# Antibody variants against Rickettsia prowazekii RP756

The target is the uncharacterized protein RP756 from Rickettsia prowazekii.

Target sequence: MPIVTVTLNNKSFQLYCNNGDEEKVLSLADKLNDKIAEIKLSSPTASFDLLLVMASLNAQAEIAILTEKLYKNGFQNNNHEEEKFAETLTTIASYLENLARKMEK

Starting Fv, with heavy (HC) and light (LC) chains each numbered sequentially: VH: QVQLVQSGAEVKKPGSSVKVSCKASGGNFDSYAYSWVRQAPGQGLEYLGWINTSDGDTKYNEKFKGRVTITADKSTSTAYMELSSLRSEDTAVYYCARGHSGSGSYRLSLPYWGQGTMVTVSS VL: DVVMTQSPLSLPVTLGQPASISCRSSQSIVDDKGDNALYWFQQRPGQSPRRLIYKASFRNSGVPDRFSGSGSGTDFTLKISRVEAEDVGVYYCMQIFNDIATFGQGTKLEIK

Backbone model:
Amino acid sequence: MPIVTVTLNNKSFQLYCNNGDEEKVLSLADKLNDKIAEIKLSSPTASFDLLLVMASLNAQAEIAILTEKLYKNGFQNNNHEEEKFAETLTTIASYLENLARKMEK
Amino acid sequence: QVQLVQSGAEVKKPGSSVKVSCKASGGNFDSYAYSWVRQAPGQGLEYLGWINTSDGDTKYNEKFKGRVTITADKSTSTAYMELSSLRSEDTAVYYCARGHSGSGSYRLSLPYWGQGTMVTVSS
Amino acid sequence: DVVMTQSPLSLPVTLGQPASISCRSSQSIVDDKGDNALYWFQQRPGQSPRRLIYKASFRNSGVPDRFSGSGSGTDFTLKISRVEAEDVGVYYCMQIFNDIATFGQGTKLEIK
Repeated sequence: MPIVTVTLNNKSFQLYCNNGDEEKVLSLADKLNDKIAEIKLSSPTASFDLLLVMASLNAQAEIAILTEKLYKNGFQNNNHEEEKFAETLTTIASYLENLARKMEK
Repeated sequence: QVQLVQSGAEVKKPGSSVKVSCKASGGNFDSYAYSWVRQAPGQGLEYLGWINTSDGDTKYNEKFKGRVTITADKSTSTAYMELSSLRSEDTAVYYCARGHSGSGSYRLSLPYWGQGTMVTVSS
Repeated sequence: DVVMTQSPLSLPVTLGQPASISCRSSQSIVDDKGDNALYWFQQRPGQSPRRLIYKASFRNSGVPDRFSGSGSGTDFTLKISRVEAEDVGVYYCMQIFNDIATFGQGTKLEIK
């Protein structure tokens, strides 16, 4: 399994990923890093742990909004694609939860 | 989403200099390397160099090493490329591009591009 | 310096037919992890370049699966299985083996 190094709030983390998923992980990490910077503007004294929690809550809020839009727009015939999308987000959430637990030590 | 917004088109005389700006909005400026690439009319892409905004490190294509200077201003989230001693051959669209945060080769792999800045060098 | 050579430089193709673009490096561009430091970009008319393929064979998110990359070491190929009208543009290979990227000359894909 390849390892990618990502930077979040000027801290480096090594993540394992499936071969061929490196760009996807890096692109998501870039988005998370950029979101953390945005949150830090309004919460400049927040600890890294708190920034991760706030960024994670923002990600969950965006998932809820997008899911509602899919149902309202009659996106029912793409249940398989919706399920794959949800699996990807769950995988990333699991990685972030494991990372947060390691940092609490 | 990050946007790379470049300064407007410029017309310059031979022998002068040009400084093109690339403002990063909607992202963390300090986490990335910013690259500059140019394209002469009807020609291919040519890499100029990069700056790593976290430590200010730079590297230049040897073809341009005496004439190109790449800088960054963290306070305005703006990268700059200055090309001196302009010649007509320097007429091109100049692009900035941002890499991924973190590991080595992906830092320079250019997933995000600015809109380009046309620089025309004519007498 | 690593020189990247593309062929053909001009590629007229009939809609729905396959297209193949070759890229050769002047030296091996395999990195310390055994990965090919080779990328493919598409530039549609009037637009900035767009990355299609990373590490020679992996598609970026949102790139149709009719695009595929292959090859290793010094010889690389981009294939489009069925060309569509939106595929018109110039295709570039790029290496980043030693921190200064170099591009191939470009291949202009046109519809006959």

Every structure here, and every gain, loss or tie, is a computational estimate rather than a measurement.

## Heavy-chain loops near target Thr7, Asp30 and Asp34

Variant 1 combines HC G27N in CDR-H1 with HC S101T in CDR-H3, and the predicted effect is neutral. HC Asn27 reaches target Ala37 and Leu41, whereas glycine only grazed target Asp34. HC Thr101 keeps serine's hydrogen bond to the target Thr7 backbone, but trades its side-chain bond to target Asp30 for packing against that residue and target Ala29. Gains and losses may cancel, and the starting design remains the parent.

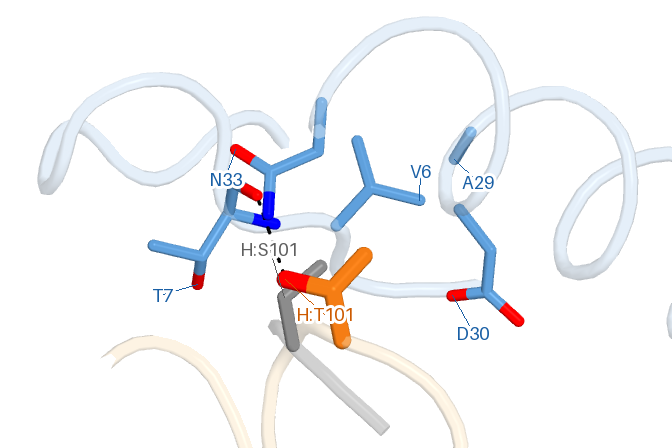
HC S101T near target Thr7, Ala29 and Asp30, with the old side chain gray, the new one orange and target residues blue. Only one of the repeated predictions is pictured each time, with dashes for its possible hydrogen bonds; the description keeps to bonds found in a majority of the models.

Variant 2 carries HC N28A and HC S101A, with a positive predicted effect. HC Ala28 gives up packing on target Ala37 but retains the backbone hydrogen bond to target Asp34. HC Ala101 has no hydroxyl, yet bonds to target Thr7 and Asp30 through its backbone, while HC His100 gains a bond to target Glu23. Both polar side chains therefore seem dispensable, though neither mutation can be credited alone. This variant becomes the parent.

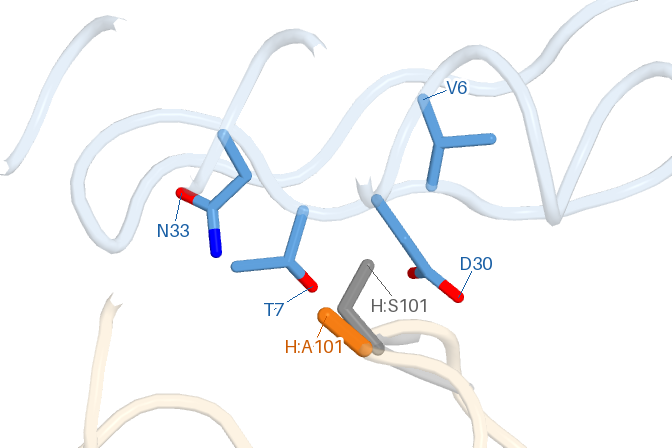
HC S101A beside target Thr7 and Asp30.

For variant 3, HC G27H with HC G99N, the predicted effect is negative. HC His27 lies against target Ala37, Glu38 and Leu41, but its neighbor HC Ala28 loses the backbone bond to target Asp34. HC Asn99 makes no lasting contact where glycine brushed target Asp30. Glycine permits backbone shapes that other residues disfavor, so either replacement may strain its loop. The parent is kept.

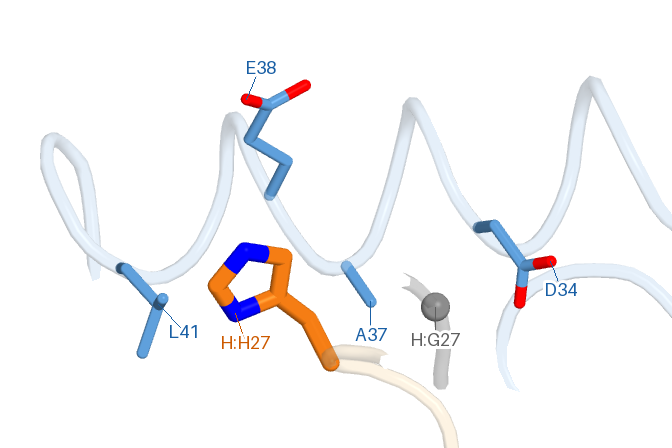
HC G27H with target Asp34, Ala37, Glu38 and Leu41.

Variant 4 places HC A101W and HC Y106H in CDR-H3. The predicted effect is strongly negative, and both are dropped. In the parent, the HC Ala101 backbone bonds to target Thr7 and Asp30, and HC Tyr106 rests on target Glu22 and Leu26. The variant cannot be placed reliably on the target, so its contacts are unknown. Tryptophan may be too large for a site that accepts alanine, serine and threonine, but the histidine could also contribute.

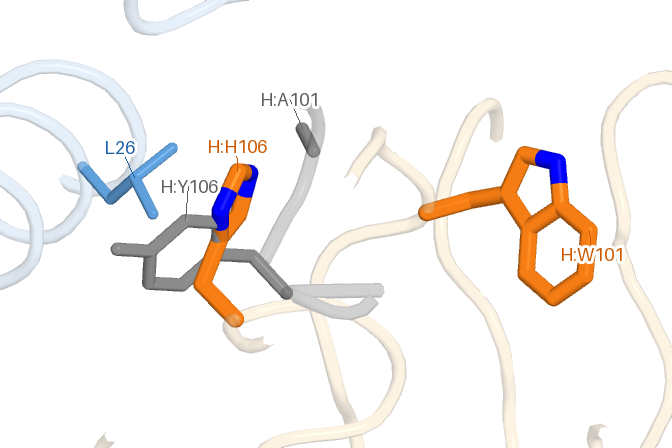
HC A101W and HC Y106H near target Leu26, with the parent superimposed on the variant's pose.

Variant 5 brings together HC S31T, HC T53V and HC A101T, for a neutral predicted effect. HC Thr31 preserves serine's hydrogen bond to target Asn33, and HC position 53, in CDR-H2, has no stable contact before or after. HC Thr101 again packs against target Ala29 and Asp30. HC Arg98 gains a salt bridge to target Asp30, perhaps offset by the loss of the HC Ala28 bond to target Asp34. The parent stands.

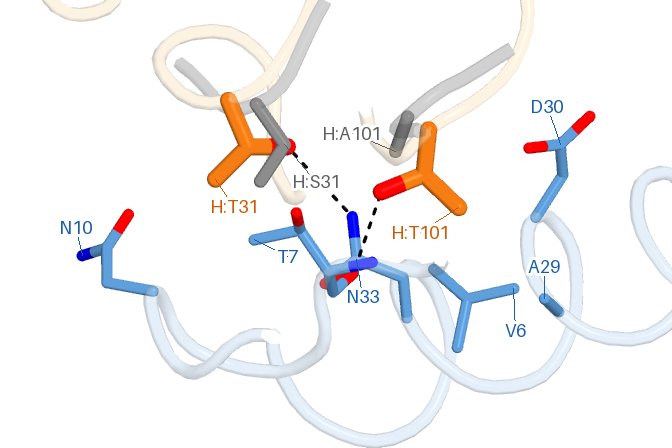
HC A101T and HC S31T among target Thr7, Ala29, Asp30 and Asn33.

## The target Glu23 patch and the CDR-H1 edge

Variant 6 pairs HC Y112N in CDR-H3 with the framework mutation LC Y54H, and its predicted effect is positive. HC Asn112 loses tyrosine's hydrogen bond to target Asp30. LC His54 still touches target Glu23 but no longer bonds to the backbone of target Gly20 and Glu23. Meanwhile, HC Tyr32 shifts its bond from the backbone of target Asp30 to the side chain and releases target Asp34. With so much lost, the contacts do not readily explain the gain. Both mutations pass into the new parent.

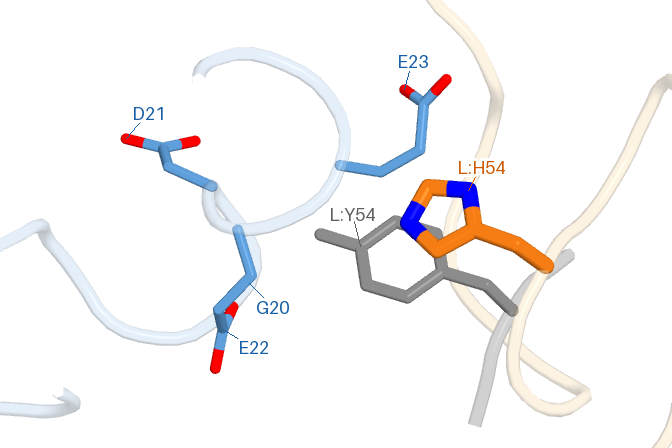
LC Y54H beside target Gly20 through Glu23.

HC A28Y and HC D30N, in variant 7, have a negative predicted effect. HC Tyr28 keeps the backbone bond to target Asp34, adds a hydrogen bond to target Asn10, and packs against target Ala37 instead of Asn33. HC Asn30 loses the aspartate's marginal contact with target Asn10, and HC Tyr32 returns to its earlier bonding pattern. The cost may lie in that rearrangement or in the lost charge. Neither mutation is kept.

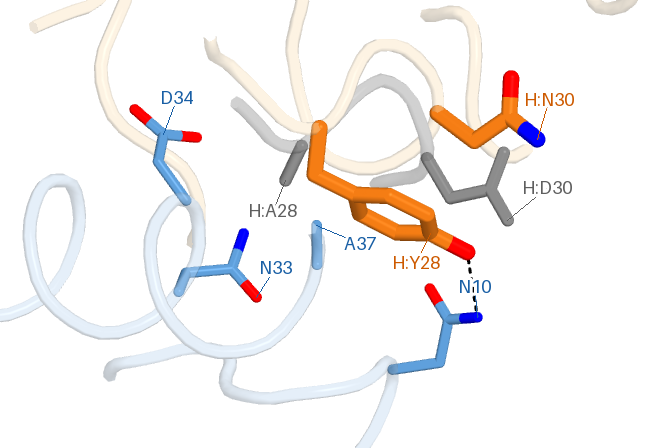
HC A28Y and HC D30N with target Asn10, Asn33, Asp34 and Ala37.

Variant 8 carries LC A37L, LC H54Y and LC N60I. The predicted effect is positive. The restored LC Tyr54 hydrogen-bonds along the target backbone from Gly20 to Glu23 and to the side chain of target Glu22, while packing against the same stretch. Its longer, hydroxyl-tipped ring plausibly reaches groups that histidine cannot.

In CDR-L2, LC Ile60 rests against target Glu23, which asparagine hardly reached; even a glutamate offers nonpolar carbons for packing. LC Leu37, in CDR-L1, stays clear of the target like the alanine before it, so any contribution is probably indirect. All three mutations enter the parent, their separate shares unresolved.

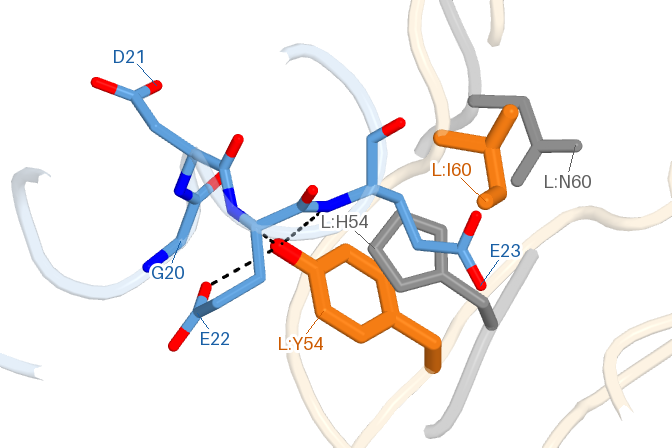
LC H54Y and LC N60I alongside target Gly20 through Glu23.

With HC G26K and HC A28Y, variant 9 has a neutral predicted effect. HC Lys26 packs against target Asp34, which glycine only skimmed. HC Tyr28 bonds to target Asn9 and spreads over target Asn33, Ile36, Ala37 and Lys40, but lacks alanine's backbone bond to target Asp34. Covering more of this helix brings no evident benefit, so the parent is unchanged.

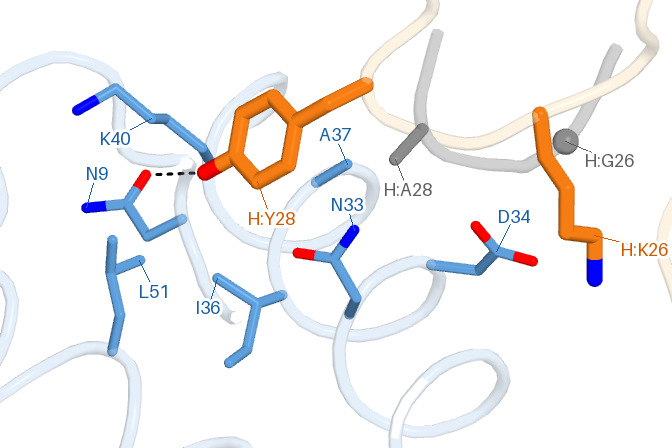
HC A28Y and HC G26K with target Asn9, Asn33, Asp34, Ile36, Ala37 and Lys40.

Variant 10 introduces HC A28S, HC D30S and LC F58N, and the predicted effect is negative. HC Ser28 holds the backbone bond to target Asp34 but loses packing on target Asn33, and HC Ser30 loses the faint contact with target Asn10. Where LC Phe58 covered target Asn19 and Gly20, asparagine reaches only the glycine. Reduced packing may be responsible, although this variant also shares the removal of HC Asp30 with variant 7. The parent is retained.

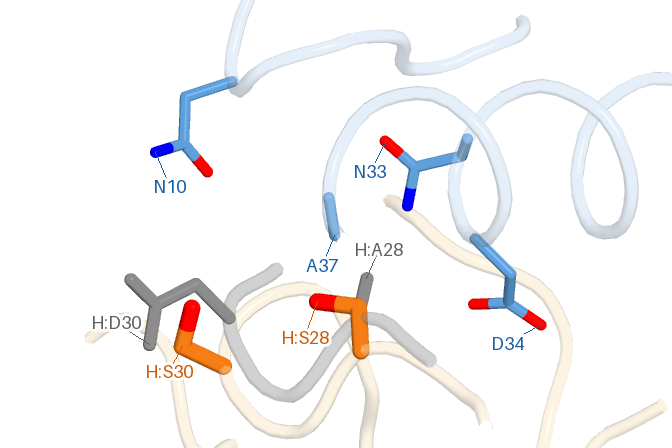
HC A28S and HC D30S near target Asn10, Asn33 and Asp34.

## The target Asn10 loop and the adjacent helix

The predicted effect of variant 11, HC S31Q with LC S61Q, is neutral. HC Ser31 bonds to target Asn10 in the parent, while the longer glutamine bonds to target Asn33 and the backbone of target Asn9 and Asn10. LC Gln61 makes fuller contact with target Lys24. However, HC Ala28 and HC Ala101 lose their packing on target Asn33 and Thr7, respectively. Those losses, and the cost of ordering flexible side chains, may absorb the gains. The parent stays.

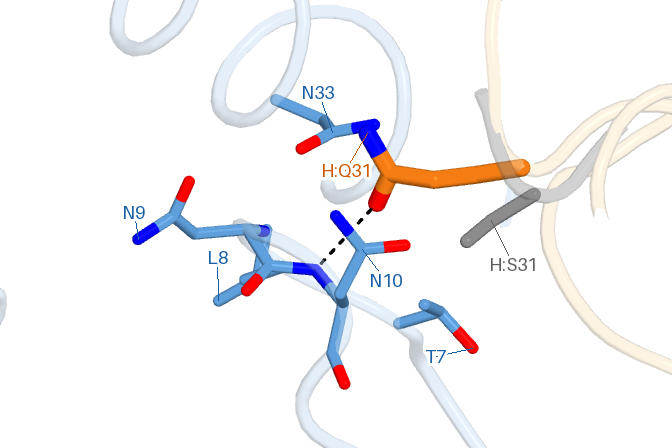
HC S31Q among target Thr7, Asn9, Asn10 and Asn33.

Variant 12 combines HC G26R and LC Y54K, with a strongly negative predicted effect. HC Arg26 finds no stable partner. LC Lys54 retains a bond to the target Gly20 backbone and packing on target Glu23, but loses the rest of tyrosine's network. Positive charge might seem suited to this acidic patch, yet a ring, whether tyrosine or histidine, appears to fit better. The arginine may share the blame, and both mutations are discarded.

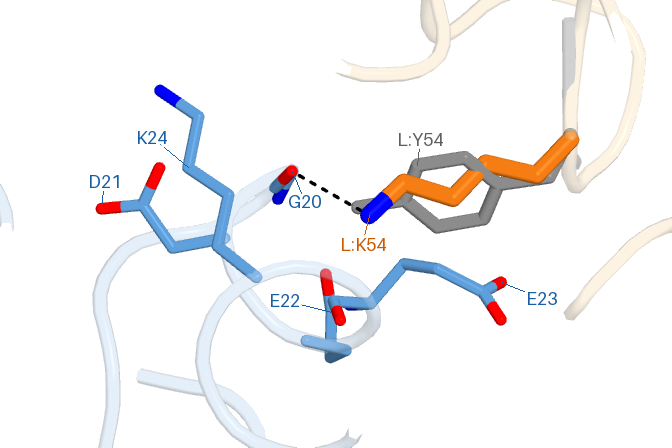
LC Y54K beside target Gly20 through Lys24.

For HC S31G and HC Y106D, in variant 13, the predicted effect is slightly negative. HC Gly31 loses serine's hydrogen bond to target Asn10. HC Asp106 still touches target Leu26 but gives up tyrosine's packing on target Glu22 and Glu23, and HC His100 loses its contacts with target Glu23 and Ser27. A short acidic side chain probably suits the nearby glutamates poorly, though the combined penalty is small. The parent is kept.

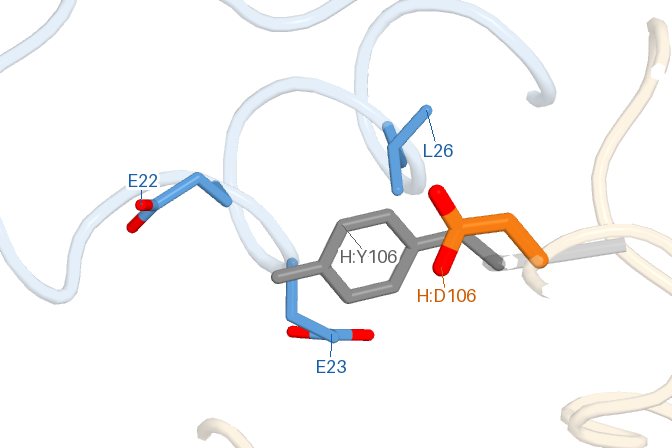
HC Y106D with target Glu22, Glu23 and Leu26.

Variant 14 carries HC Y32Q and HC G102N, and the predicted effect is neutral. HC Gln32 only grazes target Asn33, giving up tyrosine's bonds to target Asp30 and Asn33. HC Asn102 turns glycine's marginal contact with target Thr7 into packing and a backbone hydrogen bond. Either this compensates, or HC Tyr32 matters less than its contacts suggest. Neither mutation is carried forward.

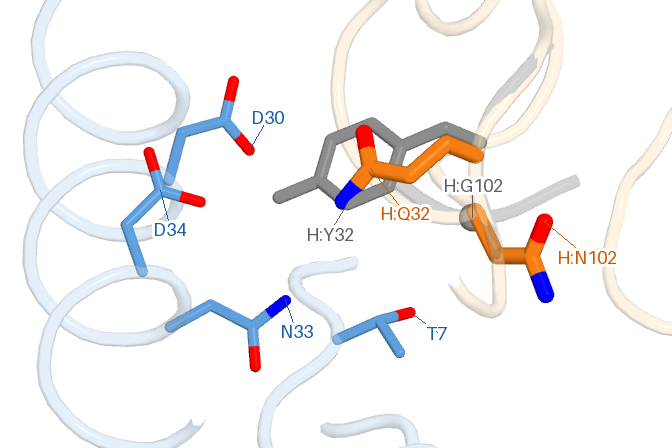
HC Y32Q and HC G102N near target Thr7, Asp30 and Asn33.

## The whole interface

Variant 8 is the best design overall, with a strongly positive predicted effect relative to the start. It differs from the start by HC N28A, HC S101A, HC Y112N, LC A37L and LC N60I.

Its sequence: VH: QVQLVQSGAEVKKPGSSVKVSCKASGGAFDSYAYSWVRQAPGQGLEYLGWINTSDGDTKYNEKFKGRVTITADKSTSTAYMELSSLRSEDTAVYYCARGHAGSGSYRLSLPNWGQGTMVTVSS VL: DVVMTQSPLSLPVTLGQPASISCRSSQSIVDDKGDNLLYWFQQRPGQSPRRLIYKASFRISGVPDRFSGSGSGTDFTLKISRVEAEDVGVYYCMQIFNDIATFGQGTKLEIK

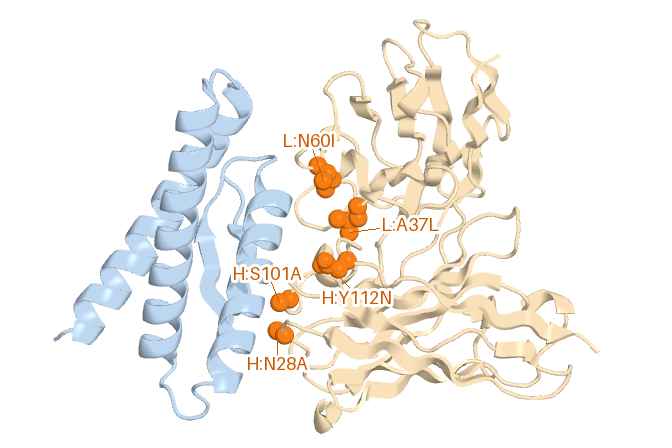
The final complex, with the target pale blue, the binder pale orange and side chains that differ from the start shown as orange spheres.

Around target Asn19 to Leu26, the predictions favor rings supported by polar partners. LC Tyr54 follows the target backbone, LC Phe58 covers target Asn19 and Gly20, and HC Tyr106 lies over target Glu22, Glu23 and Leu26. Target Glu23 is the hub, with a salt bridge to LC Arg51, hydrogen bonds to HC His100, HC Ser109 and LC Tyr39, and nonpolar packing from LC Ile60. LC Lys55 pairs with target Glu22.

Toward target Thr7, Asp30 and Asp34, the predictions favor small residues at HC positions 28 and 101, where alanine lets the backbone do the bonding. HC Arg98 supplies a salt bridge to target Asp34, while HC positions 31 and 32 make polar contacts but appear more tolerant of change.

Because the mutations come in groups, each caution is an inference. The predictions disfavor great bulk at HC position 101, lysine at LC position 54 and, mildly, an acid at HC position 106. They also lean toward keeping HC Asp30, HC Gly99 and LC Phe58, and they give no reward for enlarging HC positions 26 to 28 simply to touch more of the target.